Side-chain replacements in an antibody Fv against a Mesorhizobium protein

The target is a DUF982 domain-containing protein from an unclassified Mesorhizobium.

Target sequence, possibly a single domain: MEGDVRHNISDVQAAREQLVQWTKRGPKWYLAAGACLASIDGKLPPHVARRAFIEAGIEEGTLLYDPEG

Starting Fv, with the heavy chain (HC) and light chain (LC) each numbered sequentially: VH: QVQLQQSGAELVKPGASVKLSCKASGYTFTDYQMQWVKQRPGQGLEWIGEIFPAIGNINYNQKFKGKATLTVDTSSSTAYMQLSSLTSEDSAVYYCANRQEVIDYWGQGTTLTVSS VL: DVVMTQTPLSLPVSLGDQASISCRSSQSLSDSLNPNPLHWYLQKPGQSPKLLIYKVSNRASGVPDRFSGSGSGTDFTLKISRVEAEDLGVYFCSQSRILSATFGGGTKLEIK

Predicted starting complex, target first:
Amino acid sequence: MEGDVRHNISDVQAAREQLVQWTKRGPKWYLAAGACLASIDGKLPPHVARRAFIEAGIEEGTLLYDPEG
Amino acid sequence: QVQLQQSGAELVKPGASVKLSCKASGYTFTDYQMQWVKQRPGQGLEWIGEIFPAIGNINYNQKFKGKATLTVDTSSSTAYMQLSSLTSEDSAVYYCANRQEVIDYWGQGTTLTVSS
Amino acid sequence: DVVMTQTPLSLPVSLGDQASISCRSSQSLSDSLNPNPLHWYLQKPGQSPKLLIYKVSNRASGVPDRFSGSGSGTDFTLKISRVEAEDLGVYFCSQSRILSATFGGGTKLEIK
Repeated sequence: MEGDVRHNISDVQAAREQLVQWTKRGPKWYLAAGACLASIDGKLPPHVARRAFIEAGIEEGTLLYDPEG
Repeated sequence: QVQLQQSGAELVKPGASVKLSCKASGYTFTDYQMQWVKQRPGQGLEWIGEIFPAIGNINYNQKFKGKATLTVDTSSSTAYMQLSSLTSEDSAVYYCANRQEVIDYWGQGTTLTVSS
Repeated sequence: DVVMTQTPLSLPVSLGDQASISCRSSQSLSDSLNPNPLHWYLQKPGQSPKLLIYKVSNRASGVPDRFSGSGSGTDFTLKISRVEAEDLGVYFCSQSRILSATFGGGTKLEIK
């Protein structure tokens, strides 16, 4: 697995796809949804979206697996 | 109690700029997006845009790009909107409102009058 | 992008009448991140808008059961079974997506 810019953008796209499936949708979920969309649009660094996604995953009770690990 | 307290009415001349404020209380400011909405007399509500206070991301209605600039000061739980190059078309009531799933709590509105 | 069209623009009623307000969107409002993002607001004279119905048919806290919402796809309806004086004002439908919102043009509910 590679950690280049293409991989980081793909990770944000994968995070967006996971967010769609989650149901609790509290404050961290909405922050993560907005951060992921902004990152895909080039307005926000991917690591900010990734951090927001992790917080939403804790809120939902799930974790994103990172193959680079 | 959730409250959004907006700054007072403004009377300004064409071509000037104005900065409107919206002070939030009763909730965690960084957990919700802050929305801005325009309402001209006798007209409907127009969404201007939103800002995510925790990360500073801003989404504008394309109509208001270049007209409106959204900022926040998280230490004071205050959102701001600057309107530039004012014309009579900018005369309206401006609302701030918070949002999570849906726009829920609204400020009282700030009346802006652009007049020579 | 999404245009919300309300009809009628003005709805004169007598107290106790049933009222019906229509909202149509220019495209289907289904959205995997926020399904059924159609909401209704009431703005009474001199006041800010207040949430009335969210997600098509759910009444906000404190909203009487004489208010009901329905619809799907592009066509949505707000009904008031028996209009009371406190119901007078302007009703707005709204769609909301994660990064945007739009409002309908409004329907003024007023006494004949």

All structures and effects on binding described here are computed predictions, not measurements.

Replacing HC phenylalanine 52 with leucine is predicted to weaken binding relative to the reference, meaning the best design so far, here the starting Fv. In CDR-H2, Phe52 lies against the target's Leu31 and Gly34. Glycine leaves a helix surface open, which may suit a flat ring better than a branched side chain. The leucine design cannot be placed reliably on the target.

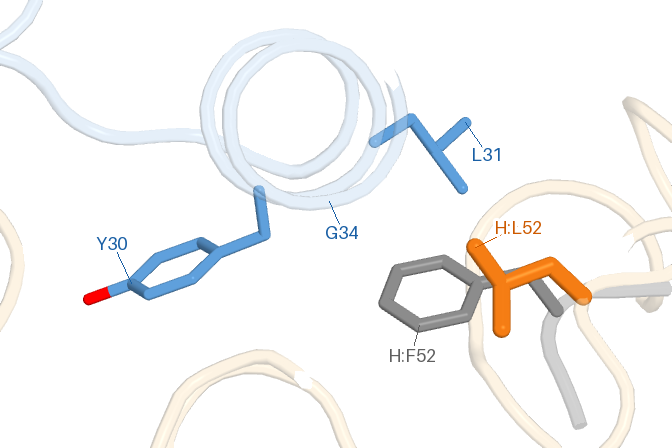
HC phenylalanine 52 to leucine, with the old side chain gray, the new one orange, and target Tyr30, Leu31 and Gly34 blue. In every panel, a dashed line is a polar contact in that particular model; the discussion ignores those that don't recur across predictions.

Given the replacement of LC serine 32 with aspartate, the design is expected to surpass the reference in binding. In CDR-L1, serine rests against target Val20. Aspartate keeps that contact and adds a salt bridge to target Arg16, the likely source of the gain. This design becomes the reference.

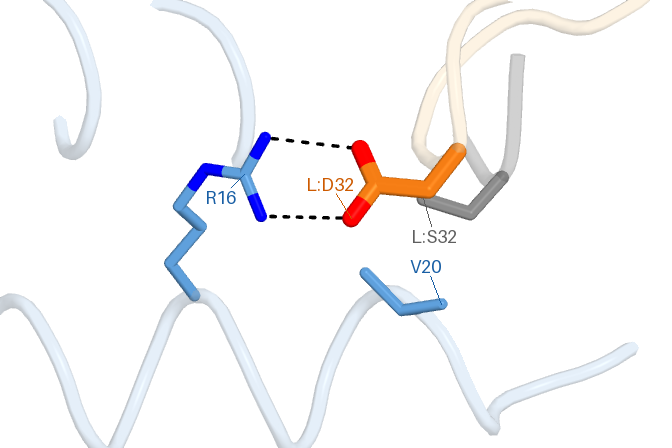
LC serine 32 to aspartate, beside target Arg16 and Val20.

The next replacement is HC aspartate 31 to valine, and the predicted outcome is a large decline in binding. This CDR-H1 aspartate touches target Pro27 and pairs with the positive charge of target Lys28. Valine cannot form such a pair, and its design has no dependable bound structure.

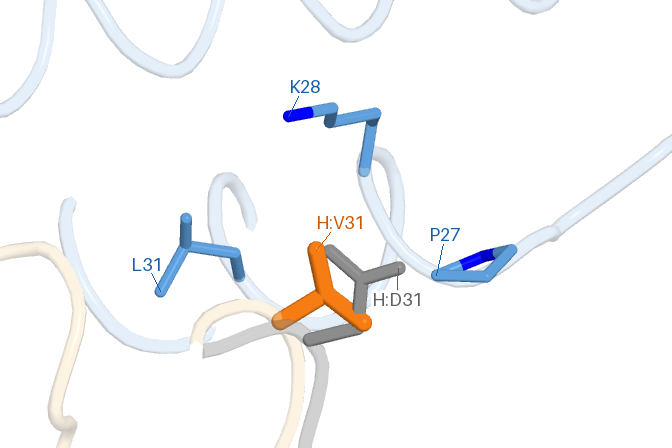
HC aspartate 31 to valine, near target Pro27, Lys28 and Leu31.

With HC aspartate 31 changed to phenylalanine, affinity is estimated to be far lower than that of the reference. A ring could in principle cover target Pro27, but it offers Lys28 no negative charge. The binding geometry is again uncertain, suggesting that extra nonpolar surface is no substitute for the salt bridge.

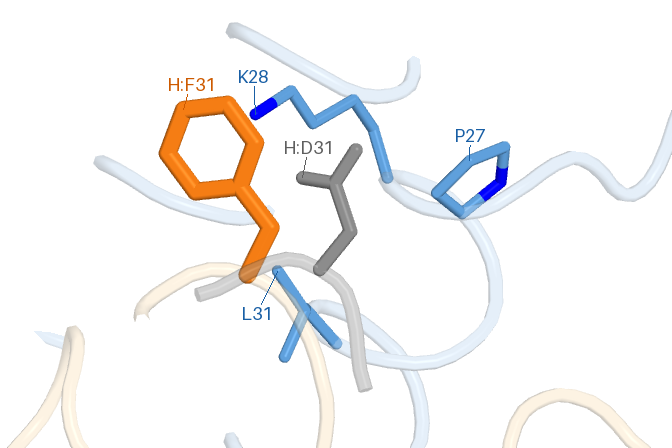
HC aspartate 31 to phenylalanine, overlaid on the earlier pose with target Pro27, Lys28 and Leu31.

The design that changes LC aspartate 31 to asparagine probably binds much worse, by prediction. This CDR-L1 aspartate only grazes target Arg16, and no convincing complex emerges for asparagine. So light a contact does not explain the size of the loss, though the charge may attract the arginine from a distance or help shape the loop.

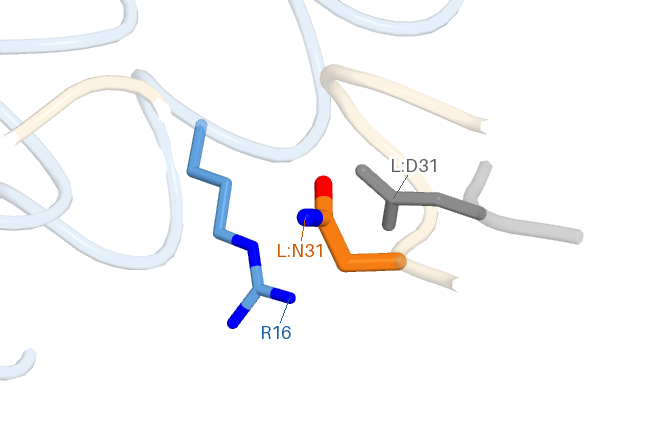
LC aspartate 31 to asparagine, near target Arg16.

Replacing LC leucine 33 with threonine greatly weakens predicted binding. From CDR-L1, leucine nestles among target Arg16, Val20, Trp29 and Leu37, while its backbone hydrogen-bonds to target Arg25. Threonine is shorter and more polar, so it presumably fills this largely hydrophobic site poorly. Its own contacts cannot be assigned with confidence.

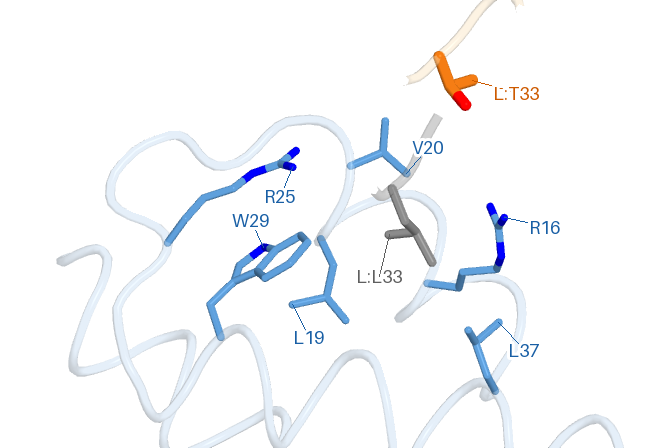
LC leucine 33 to threonine, overlaid on the earlier pose with target Arg16, Val20, Arg25, Trp29 and Leu37.

Given the replacement of HC asparagine 57 with lysine, the design is expected to fall far short of the reference. The CDR-H2 asparagine sits at the fringe of target Ala38 and Leu44. Lysine would bring a positive charge toward these nonpolar residues and the neighboring target Lys43. That mismatch is plausible, but the modelled complex is too uncertain to confirm it.

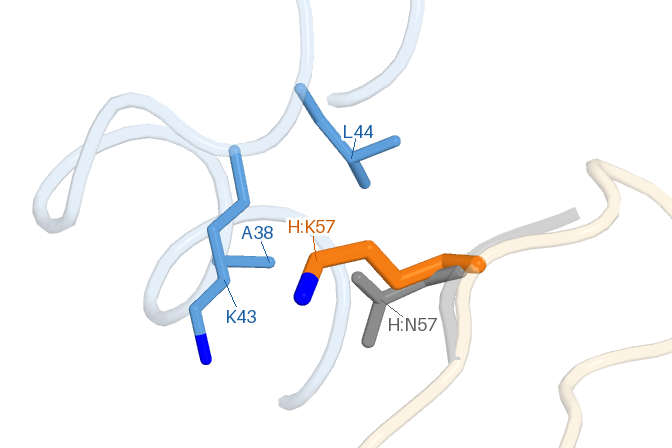
HC asparagine 57 to lysine, overlaid on the earlier pose with target Ala38, Lys43 and Leu44.

The next replacement is LC proline 35 to leucine, and the predicted outcome is a steep decline in binding. Proline makes only a glancing contact with target Arg25, too little to account for the result, and the leucine design finds no well-defined position. Because proline restricts the backbone, it may hold CDR-L1 in the shape that presents LC Leu33.

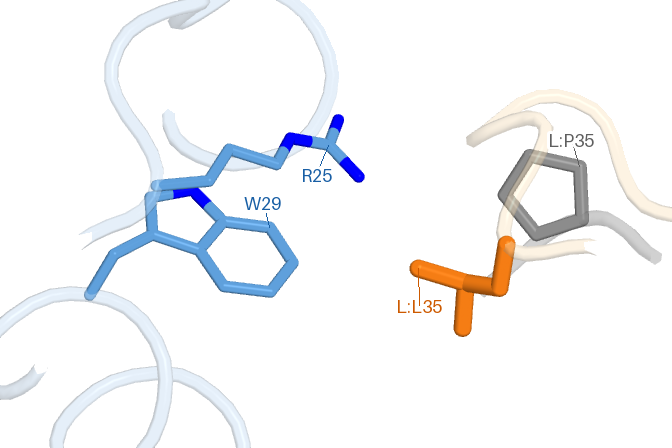
LC proline 35 to leucine, overlaid on the earlier pose with target Arg25 and Trp29.

With HC glutamine 100 changed to tyrosine, affinity is estimated to be higher than that of the reference. In CDR-H3, glutamine meets target Pro27 and Tyr30. Tyrosine retains both and extends to target Gly26. Aromatic rings often stack well against proline and exposed backbone, which likely helps here. The new reference carries HC Tyr100 along with LC Asp32.

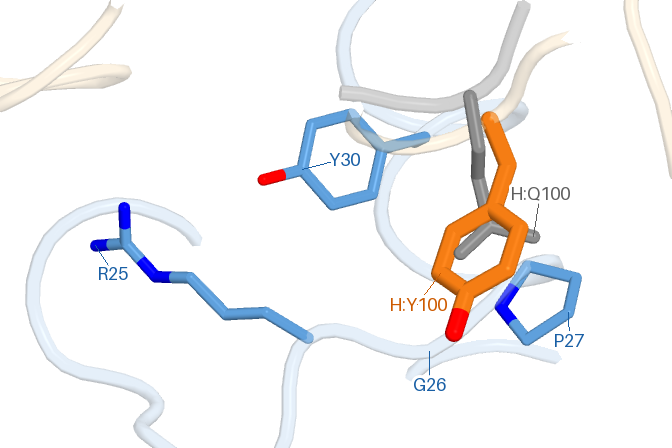
HC glutamine 100 to tyrosine, beside target Gly26, Pro27 and Tyr30.

The design that changes LC leucine 33 to phenylalanine is predicted to bind worse. The ring keeps leucine's partners and the backbone hydrogen bond, and also reaches target Leu19 and Ala33. The contacts alone therefore do not explain the decline. Taken with the threonine result, it suggests a site that fits leucine closely and is crowded by a rigid ring.

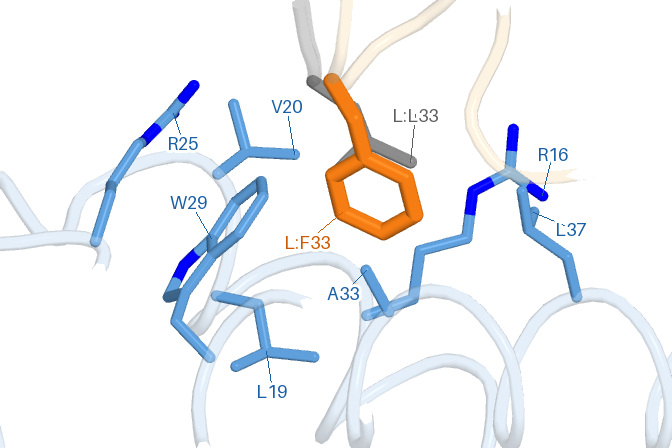
LC leucine 33 to phenylalanine, among target Arg16, Leu19, Val20, Trp29, Ala33 and Leu37.

Returning LC aspartate 32 to serine weakens predicted binding. The salt bridge to target Arg16 disappears, and serine merely brushes that residue and target Val20. Aspartate thus appears to remain useful with HC Tyr100 present.

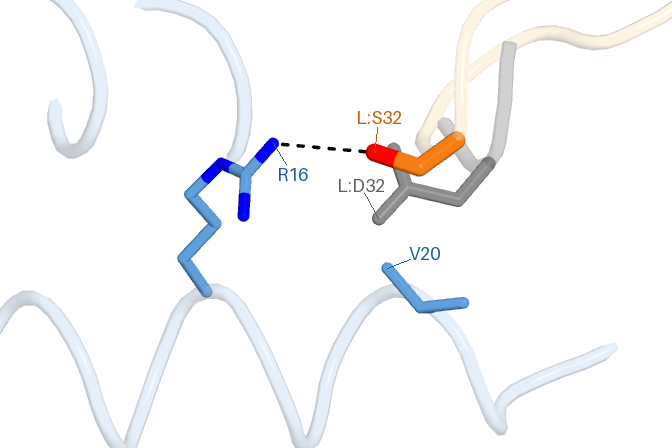
LC aspartate 32 to serine, beside target Arg16 and Val20.

Given the replacement of LC aspartate 32 with asparagine, the design is expected to fall short of the reference. Asparagine is nearly the same shape and still lies against target Val20, but it loses the salt bridge to target Arg16. This comparison points to charge, more than size, as the advantage of aspartate.

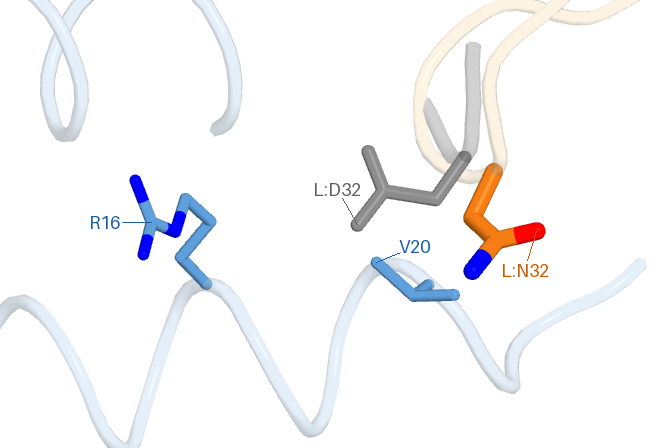
LC aspartate 32 to asparagine, beside target Arg16 and Val20.

The next replacement is HC aspartate 31 to threonine, and the predicted outcome is a decline in binding. Threonine preserves the contact with target Pro27 but gives up the salt bridge to target Lys28, and HC Tyr100 loses touch with target Tyr30. Valine, phenylalanine and threonine all lack the negative charge, which is the simplest explanation for their losses.

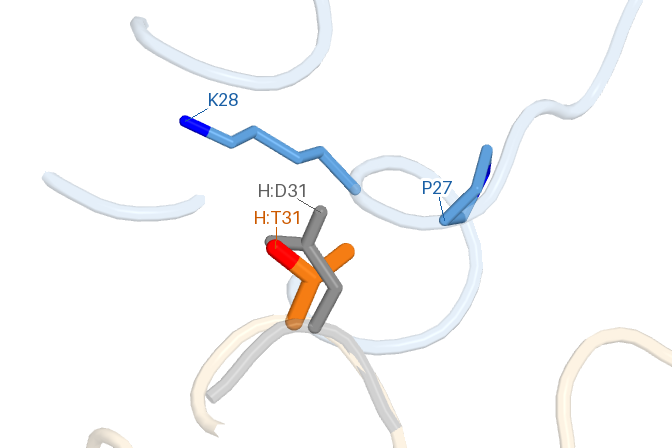
HC aspartate 31 to threonine, beside target Pro27 and Lys28.

With HC phenylalanine 52 changed to leucine, now alongside LC Asp32 and HC Tyr100, affinity is estimated to be far lower than that of the reference. In this reference the ring rests on target Gly34. Leucine meets target Leu31 instead, and HC Ala54 loses its own contact with Leu31. Both leucine designs are consistent with a need for the ring over the glycine.

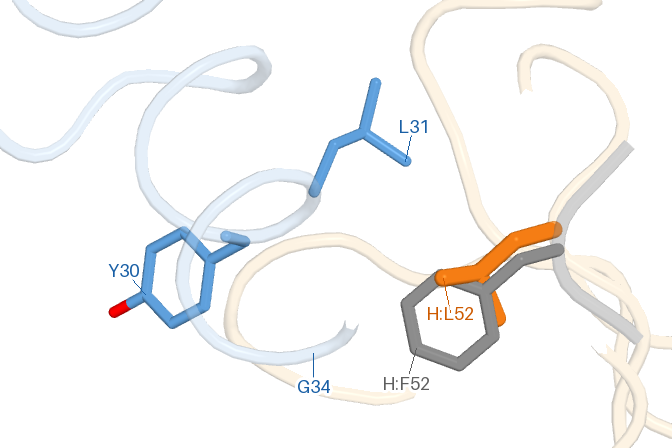
HC phenylalanine 52 to leucine, near target Tyr30, Leu31 and Gly34.

The design that changes HC asparagine 57 to tyrosine probably binds better, by prediction. Where asparagine scarcely reaches target Ala38 and Leu44, tyrosine packs against both and against target Lys43. Its broad, uncharged ring seems to suit this patch as lysine does not. LC Leu99 also gains a contact with target Ala38, although HC Ile55 leaves target Ala35 and LC Asp32 comes close to the like charge of target Glu17. This design becomes the reference.

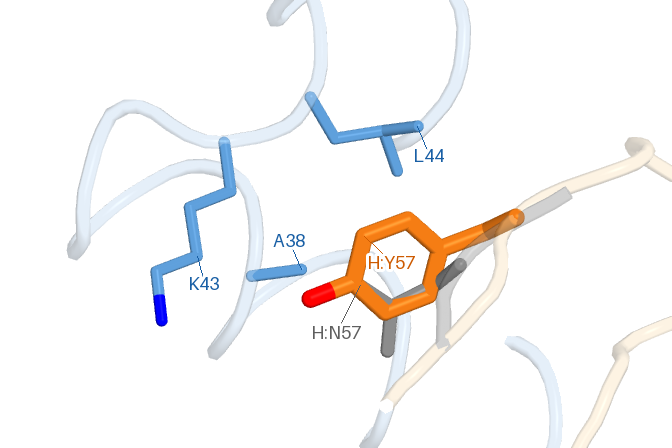
HC asparagine 57 to tyrosine, beside target Ala38, Lys43 and Leu44.

The best design overall combines LC serine 32 to aspartate, HC glutamine 100 to tyrosine and HC asparagine 57 to tyrosine. It is predicted to bind far better than the starting Fv, with moderate confidence in the modelled interface.

Final sequence: VH: QVQLQQSGAELVKPGASVKLSCKASGYTFTDYQMQWVKQRPGQGLEWIGEIFPAIGYINYNQKFKGKATLTVDTSSSTAYMQLSSLTSEDSAVYYCANRYEVIDYWGQGTTLTVSS VL: DVVMTQTPLSLPVSLGDQASISCRSSQSLSDDLNPNPLHWYLQKPGQSPKLLIYKVSNRASGVPDRFSGSGSGTDFTLKISRVEAEDLGVYFCSQSRILSATFGGGTKLEIK

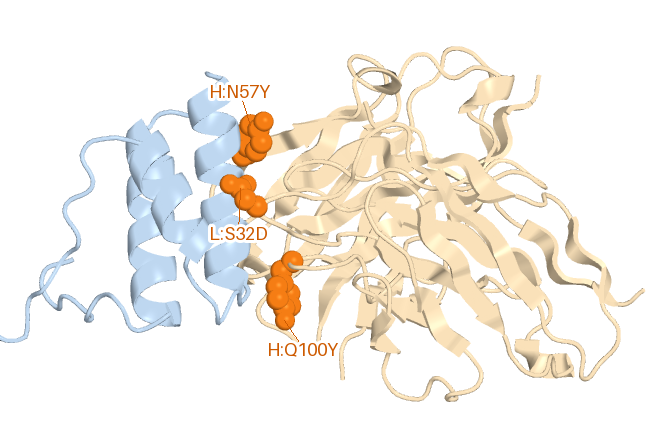
The final complex, with the target pale blue, the binder pale orange and the side chains that differ from the start as orange spheres.

For this target, the predictions favor a nonpolar interface flanked by acidic binder residues. LC Leu33 fills the site around target Val20, Trp29 and Leu37, and aromatic rings serve elsewhere: HC Phe52 over target Leu31 and Gly34, HC Tyr100 over target Gly26, Pro27 and Tyr30, and HC Tyr57 against target Ala38, Lys43 and Leu44. HC Asp31 pairs with target Lys28, and LC Asp32 with target Arg16. HC Ile55, HC Glu101, LC Ile98 and LC Leu99 add packing, though their preferences are untested.

The predictions argue against neutralizing either salt-bridging aspartate, putting threonine or phenylalanine at LC 33, exchanging the ring at HC 52 for leucine, or placing lysine at HC 57. They also favor keeping LC Asp31 and LC Pro35, which hardly touch the target yet appear important to the modelled complex.